Target, a DUF4760 domain-containing protein from Bradyrhizobium: MAVDFGNVPQWITVGIAAMAGWLAYTSLQSQRVIARRRAAFDMFLKTETDEKMLTAFDKFHAGIQAMRKASSVEAFCISEDKETREHYFCIRKYLNIHELIAVGLREEVLDADVVYFYWGDTLTNHYSDAKPVLDFLAKREKNKYTYADLHELNAKWVARKAKATG

Starting nanobody, numbered sequentially: EVQLVESGGGLVKPGGSLRLSCAASGFTFSSLKMAWFRQAPGKEREFVSAIFNNGETIYADSVKGRFTISRDNAKNSLYLQMNSLRAEDTAVYYCAALVSEYDIPPRLYWGQGTLVTVSS

Backbone model:
């Protein structure tokens, strides 16, 4: 099940890997900061032209609408109906992409300020929309850390947004 | 549809100051996140500073304390006050606007750039 939806847009994965290699070879703080900012900037450019990312965005939205029409979140998440299963998996694939971004931030391969500028609203809004699925997974998987980095990043960015409005 | 026009670039001696402006049209300015990037000859475009629609600001470490980003929503304008300029600040400076809608990924729009040369 998880293997079927572990696909992440290739340019995000390549970007993270390239920056990790750069970080392994440099001891200079300024070179590391420049590399992290370049990786985040390249991610911006790729999301504007990546048809797979545009499709993932559209399918996520459709999946959330299908979830909201279901009799319950549990019924949606465990449904054996082919169309409903596809909607659920599109939500999971989208969440997997965001978990990888969150890992890239935790590993300091991506610059947090640049990614927050570009993706801060998108991540927190879509996390909120997907919260029922996230809660279902947390309950079902009993103390597993599925999407642990995404949960932490969302909490950090929600707090950051709240502080900035003061 | 978002159109951005930079101005204020020029030649300045090290230690001097310049103020860049960026006029925006084609979108509700107050809803935009705005940024400055720069590209030195032979180098990749790099982030300089950003200002959010709620007023929060971000600066690259190399410009902190020397550059100040600001916006005037009534004039649909973005500014970059550059003080204590150095030779390594020589670059084409680009204004950028981030447009975000719920059902599409965020997208950056770019101005044409304005050249800043810091030379003796």
């Amino acid at each position: 099940m998880a293997v079927d939806f572990g696909n992440v847009p290739q340019w995000i994965t390549v970007g993270i890997a390239a920056m990790a290699g750069w970080l392994a070879y440099t001891s200079l703080q300024s070179q590391r900061v420049i590399a992290r900012r370049r990786a985040a900037f390249d991610m911006f450019l790729k999301t504007e032209t990546d048809e797979k990312m545009l499709t993932a965005f559209d399918k996520f939205h459709a999946g959330i609408q299908a979830m909201r029409k279901a009799s319950s979140v549990e019924a949606f998440c465990i449904s054996e109906d082919k169309e409903t299963r596809e909607h659920y998996f599109c939500i999971r694939k989208y969440l997997n992409i965001h978990e990888l971004i969150a890992v890239g931030l935790r590993e300091e391969v991506l610059d947090a300020d640049v990614v927050y500028f570009y993706w801060g609203d998108t991540l927190t809004n879509h996390y909120s929309d997907a919260k029922p699925v996230l809660d279902f997974l947390a309950k079902r998987e009993k103390n597993k850390y599925t999407y642990a980095d995404l949960h932490e990043l969302n909490a950090k960015w929600v707090a950051r947004k709240a502080k900035a409005t003061g | 549809e978002v159109q951005l026009v930079e101005s204020g670039g020029g030649l300045v001696k090290p230690g001097g100051s310049l103020r860049l402006s960026c006029a925006a049209s084609g979108f509700t300015f107050s809803s935009l996140k705005m940024a400055w990037f720069r590209q030195a000859p032979g180098k990749e475009r790099e982030f300089v500073s950003a200002i959010f629609n709620n007023g929060e600001t971000i600066y690259a470490d190399s410009v902190k304390g020397r550059f100040t980003i600001s916006r005037d929503n009534a004039k649909n304008s973005l500014y970059l006050q550059m003080n204590s300029l150095r030779a390594e600040d020589t670059a084409v400076y680009y204004c950028a606007a981030l447009v975000s809608e719920y059902d599409i990924p965020p997208r950056l729009y770019w101005g044409q750039g304005t050249l800043v040369t810091v030379s003796s």

All structures and binding outcomes here are computed predictions, not measurements.

## Candidate 1

Annotation for Y102→R: predicted to be affinity-neutral. In the binder's CDR3, tyrosine lies against target H61, H126 and D129 and hydrogen-bonds to D129. Arginine keeps a backbone hydrogen bond to H126, adds bonds to target H61 and N125, and forms a salt bridge with D129. These polar gains may only offset the lost ring packing. The starting design remains the incumbent.

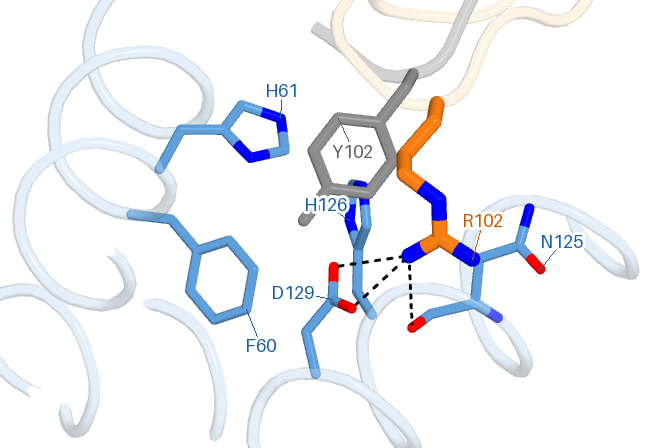
Y102→R, with the old side chain gray, the new one orange, and target F60, H61, N125, H126 and D129 blue. Each close-up shows one of several predicted models, with close polar atoms joined by dashes; only those that persist from model to model count as bonds in the text.

## Candidate 2

For N54→D, the predicted outcome is essentially no change in affinity. The CDR2 asparagine grazes target A164 and T165, while aspartate settles against A164. Alanine offers the new charge no partner, which may explain the indifference. The incumbent stays.

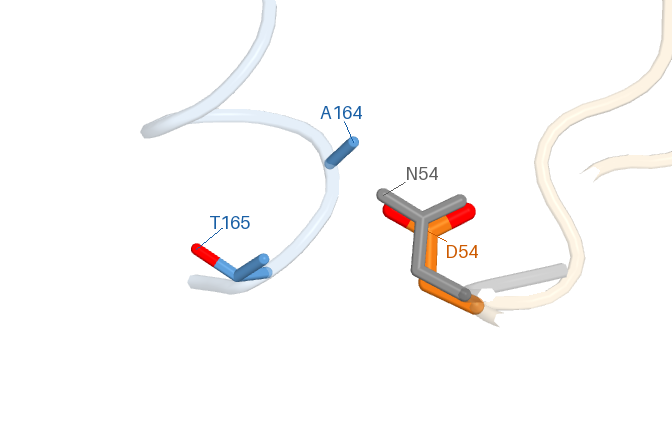
N54→D beside target A164 and T165.

## Candidate 3

Status of K33→R/Y102→S: predicted affinity diminished versus the incumbent. In CDR1, arginine preserves the lysine's salt bridge with target D121 and its hydrogen bond to the backbone of target F117. Serine gives up the tyrosine's contacts and only brushes target H126. Binder E44 also loses its salt bridge to target R38. Either replacement could be responsible, and neither is kept.

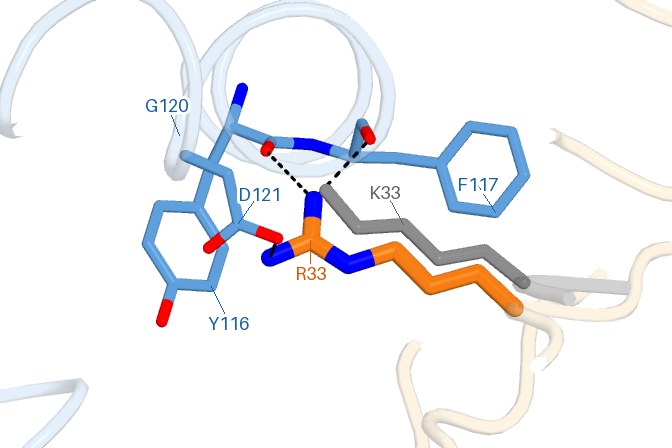
K33→R with target Y116, F117, G120 and D121.

## Candidate 4

Consider K33→I/P106→Q, which is predicted to worsen binding greatly. The variant has no reliable placement on the target, so its contacts are unknown. Isoleucine cannot reproduce the lysine's salt bridge to target D121, and glutamine removes a rigid CDR3 proline that rests on target W119. Both are plausible costs, and the pair is dropped.

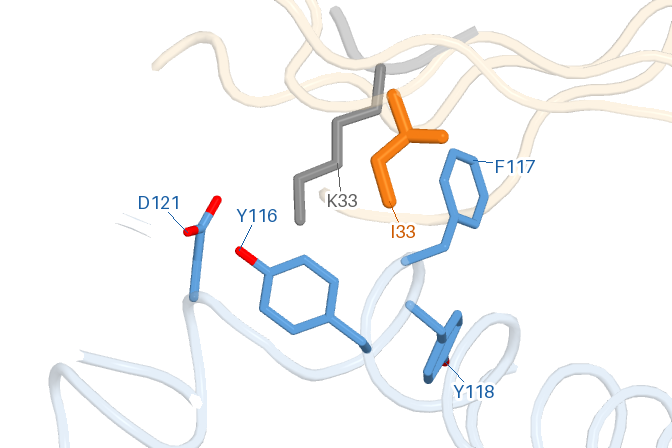
K33→I laid onto the incumbent's pose, with target Y116, F117, Y118 and D121.

## Candidate 5

In silico, the E101→K/P105→A/L108→G variant's affinity declines relative to the incumbent. Within CDR3, alanine retains the proline's contact with target F57 but loses target L54, and lysine merely skims F57. Glycine preserves the backbone hydrogen bond to target E48. Reduced packing and a looser loop may explain the decline. None is adopted.

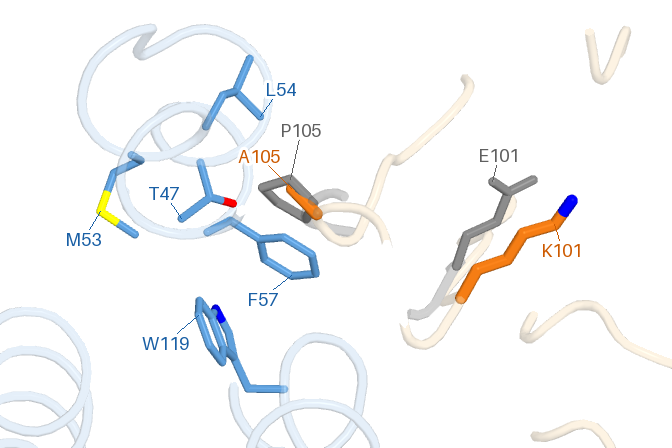
P105→A and E101→K with target T47, M53, L54, F57 and W119.

## Candidate 6

Note that Y59→H/Y102→E/I104→R is expected to leave the complex about as stable. Binder positions 59, in CDR2, and 104, in CDR3, touch the target only lightly before and after. Glutamate forfeits the tyrosine's packing and its hydrogen bonds to target H126 and D129. The contacts do not explain why this costs so little. The incumbent stands.

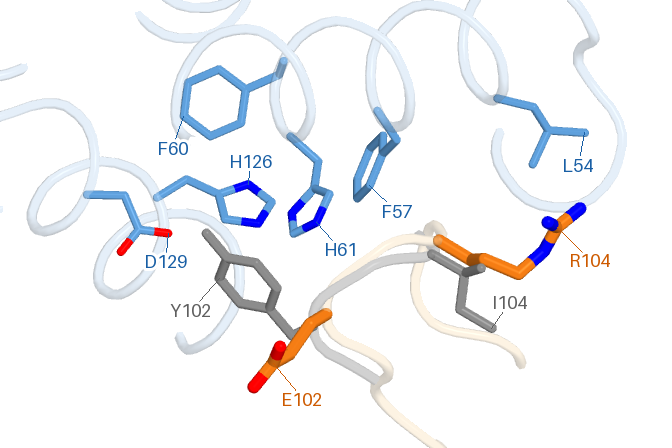
Y102→E and I104→R with target L54, F57, H61, H126 and D129.

## Candidate 7

Annotation for S31→I/E101→G: computed to be affinity-neutral. Neither the CDR1 nor the CDR3 position holds a lasting target contact with either residue, which fits the result. Binder Y102 gains a backbone hydrogen bond to target H61 without evident benefit. Neither replacement is retained.

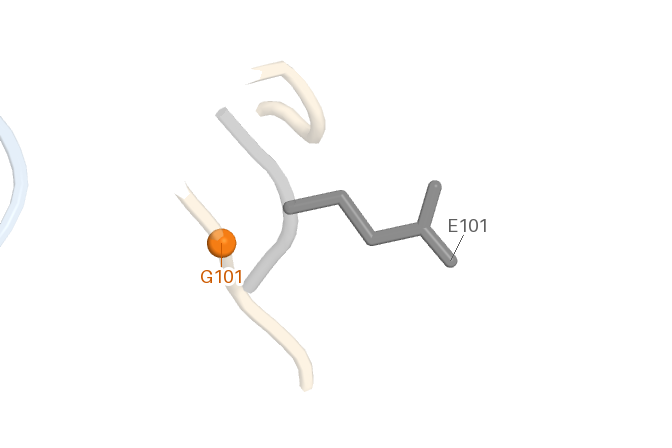
E101→G, with no target residue near enough to draw.

## Candidate 8

For K33→R/Y102→E/I104→G, the predicted outcome is a loss of affinity. Arginine keeps the polar links to target F117 and D121 but no longer packs against F117. Glutamate disengages, and position 104 still grazes target F57. Because Y102→E is tolerated in candidate 6, suspicion falls on the bulkier arginine or the flexible glycine, though neither is tested alone. The incumbent is unchanged.

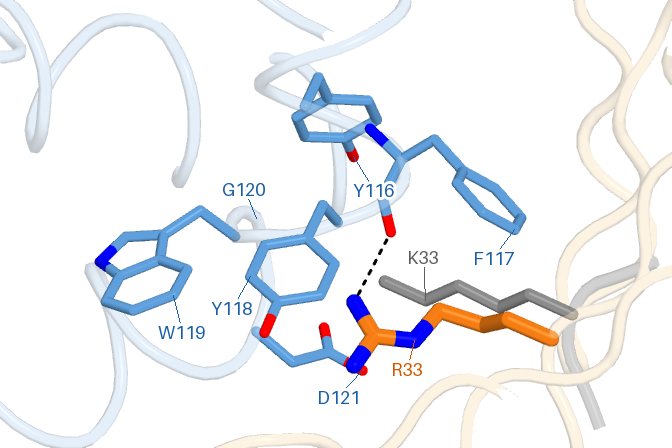
K33→R with target Y116 through D121.

## Candidate 9

Status of S100→V/E101→R: predicted affinity improved over the incumbent. Valine lightly touches target D121 as well as T122, which serine already brushes, while position 101 still has no stable partner. These contacts do not account for the gain; a change in CDR3 shape or charge might. Both replacements enter the new incumbent.

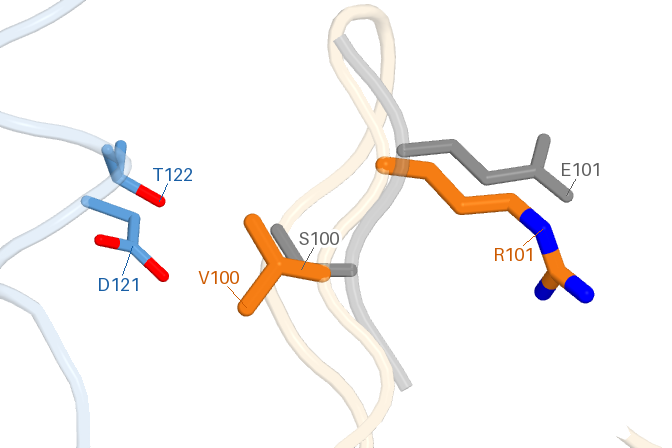
S100→V and E101→R with target D121 and T122.

## Candidate 10

Consider D103→W, which is modelled to improve binding. The CDR3 aspartate packs only against target H61. Tryptophan spans target F60, H61 and H126 and hydrogen-bonds to H61, so its broad ring system appears to suit this aromatic patch. Binder Y102 trades its contact with H61 for one with target N125, and binder R107 gains a salt bridge with target E48. W103 is carried forward.

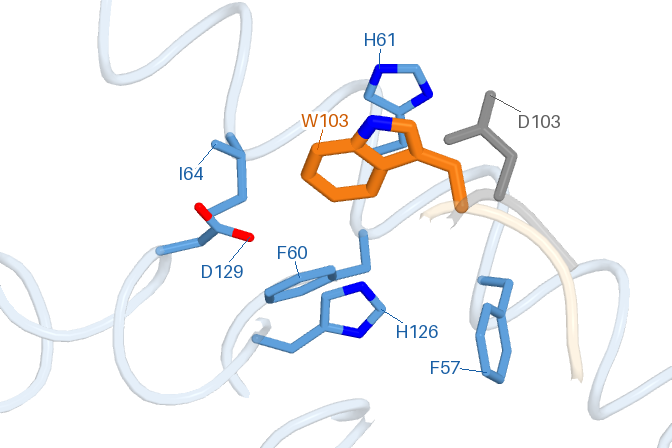
D103→W with target F57, F60, H61, I64, H126 and D129.

## Candidate 11

In silico, the Y102→G/P106→N variant's affinity falls below the incumbent's. Glycine keeps the backbone bond to target H126 but sheds the tyrosine's side-chain contacts with target N125, H126 and D129. Asparagine leaves target W119 and hydrogen-bonds to target Y118 and T122. The new bonds apparently fail to repay the lost packing and loop rigidity, and the pair is set aside.

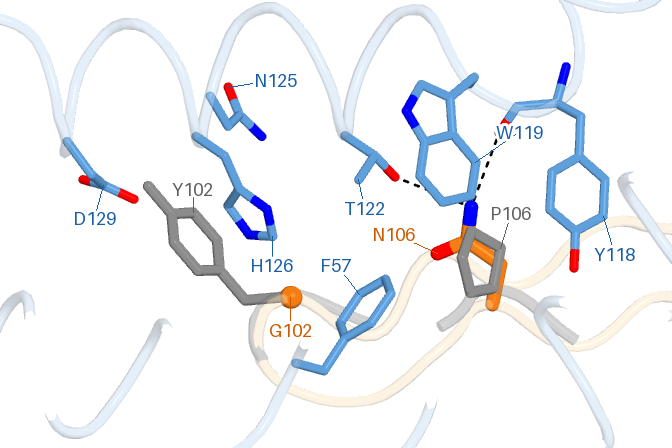
P106→N and Y102→G with target Y118, W119, T122, N125, H126 and D129.

## Candidate 12

Note that W103→Y is expected to weaken the complex. Tyrosine still rests on target H61, but loses the hydrogen bond to it and the packing with target F60 and H126. The salt bridge from binder R107 to target E48 also disappears. An aromatic ring alone seems insufficient, and tryptophan's larger surface probably matters. W103 stays.

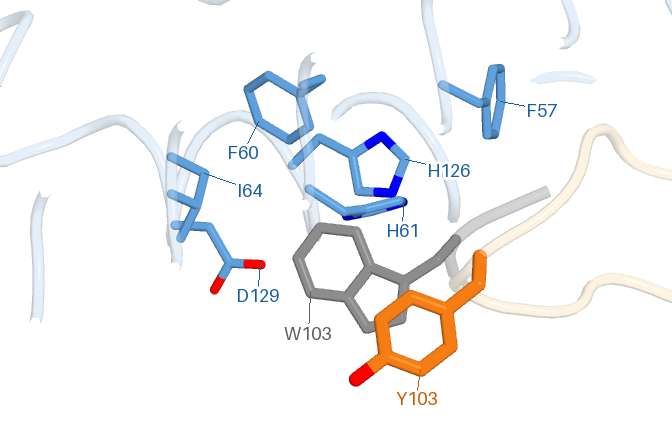
W103→Y with target F57, F60, H61, I64, H126 and D129.

## Candidate 13

Annotation for T57→I/I104→K/L108→Y: predicted to be affinity-enhancing. In the incumbent, L108 contacts target L45 and Y118 and bonds through its backbone to target E48. Tyrosine instead lies against target F117 and Y118, while binder P106 gains packing and a backbone hydrogen bond with Y118. Binder position 57, in CDR2, makes no lasting contact, and K104 only skims target F57. Aromatic packing by Y108 is thus the likeliest explanation, though it is not isolated. All three join the incumbent.

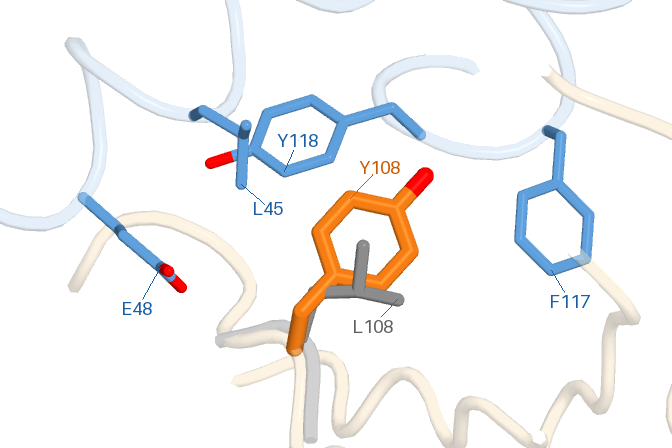
L108→Y with target L45, E48, F117 and Y118.

## Candidate 14

For A35→L/P105→V, the predicted outcome is a loss of affinity. Leucine in CDR1 adds target F41 to the alanine's contact with target F117, and valine adds target E48 and M53 to the proline's contacts. However, binder Y108 loses F117, binder F47 shifts from target V114 to F41, and binder E56 approaches the like-charged target D113. The new side chains may displace well-fitted neighbours. Neither is kept.

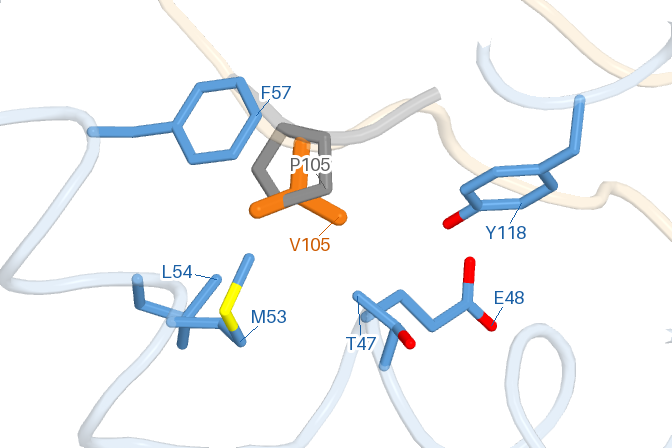
P105→V with target T47, E48, M53, L54, F57 and Y118.

## Candidate 15

Status of W103→G/K104→G/Y108→L: predicted affinity sharply diminished versus the incumbent. G103 gives up target F60, H61 and H126, and binder Y102 loses its hold on target D129. Leucine regains the backbone bond to target E48 but leaves target Y118, while position 104 stays marginal. Losing tryptophan probably matters, given candidates 10 and 12, and adjacent glycines may also slacken the loop. The incumbent holds.

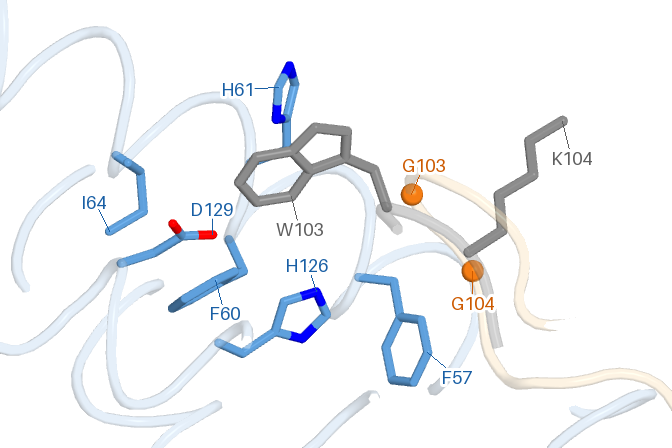
W103→G and K104→G with target F57, F60, H61, I64, H126 and D129.

## The resulting design

The best design is candidate 13, carrying T57→I/S100→V/E101→R/D103→W/I104→K/L108→Y. It is predicted to bind far better than the start, with a confidently modelled interface.

Final sequence: EVQLVESGGGLVKPGGSLRLSCAASGFTFSSLKMAWFRQAPGKEREFVSAIFNNGEIIYADSVKGRFTISRDNAKNSLYLQMNSLRAEDTAVYYCAALVVRYWKPPRYYWGQGTLVTVSS

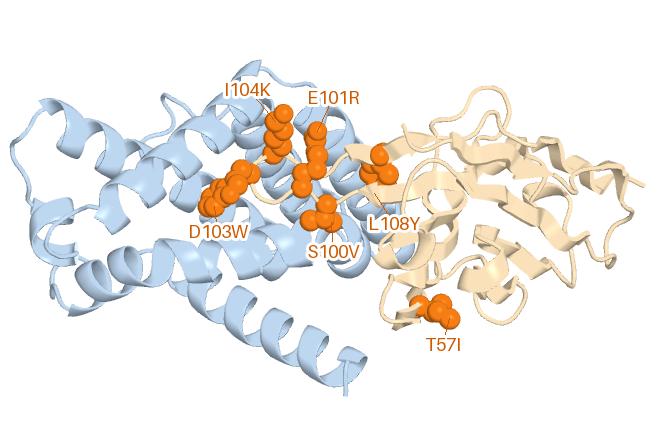
The final complex, target pale blue and binder pale orange, with side chains that differ from the start as orange spheres.

The predictions favor covering the target's aromatic residues. Binder A35, A50, F52, L98 and Y108 surround target F117, while framework F37, R45 and W110 meet target F41. The clearest preference is tryptophan at binder position 103, spanning target F60, H61 and H126. Tyrosine at 108 and the V100/R101 pair are favored too, on the evidence of combined replacements.

They also favor retaining binder K33 opposite target D121, and prolines 105 and 106 against target L54, F57, Y118 and W119. Every candidate altering one of these three fares worse, though always alongside other replacements. Binder positions 31, 54 and 59 look tolerant, as does 102 in the starting design. The changes to avoid are shrinking W103, replacing contact-making CDR3 side chains with glycine, and combining extra bulk at 35 with valine at 105.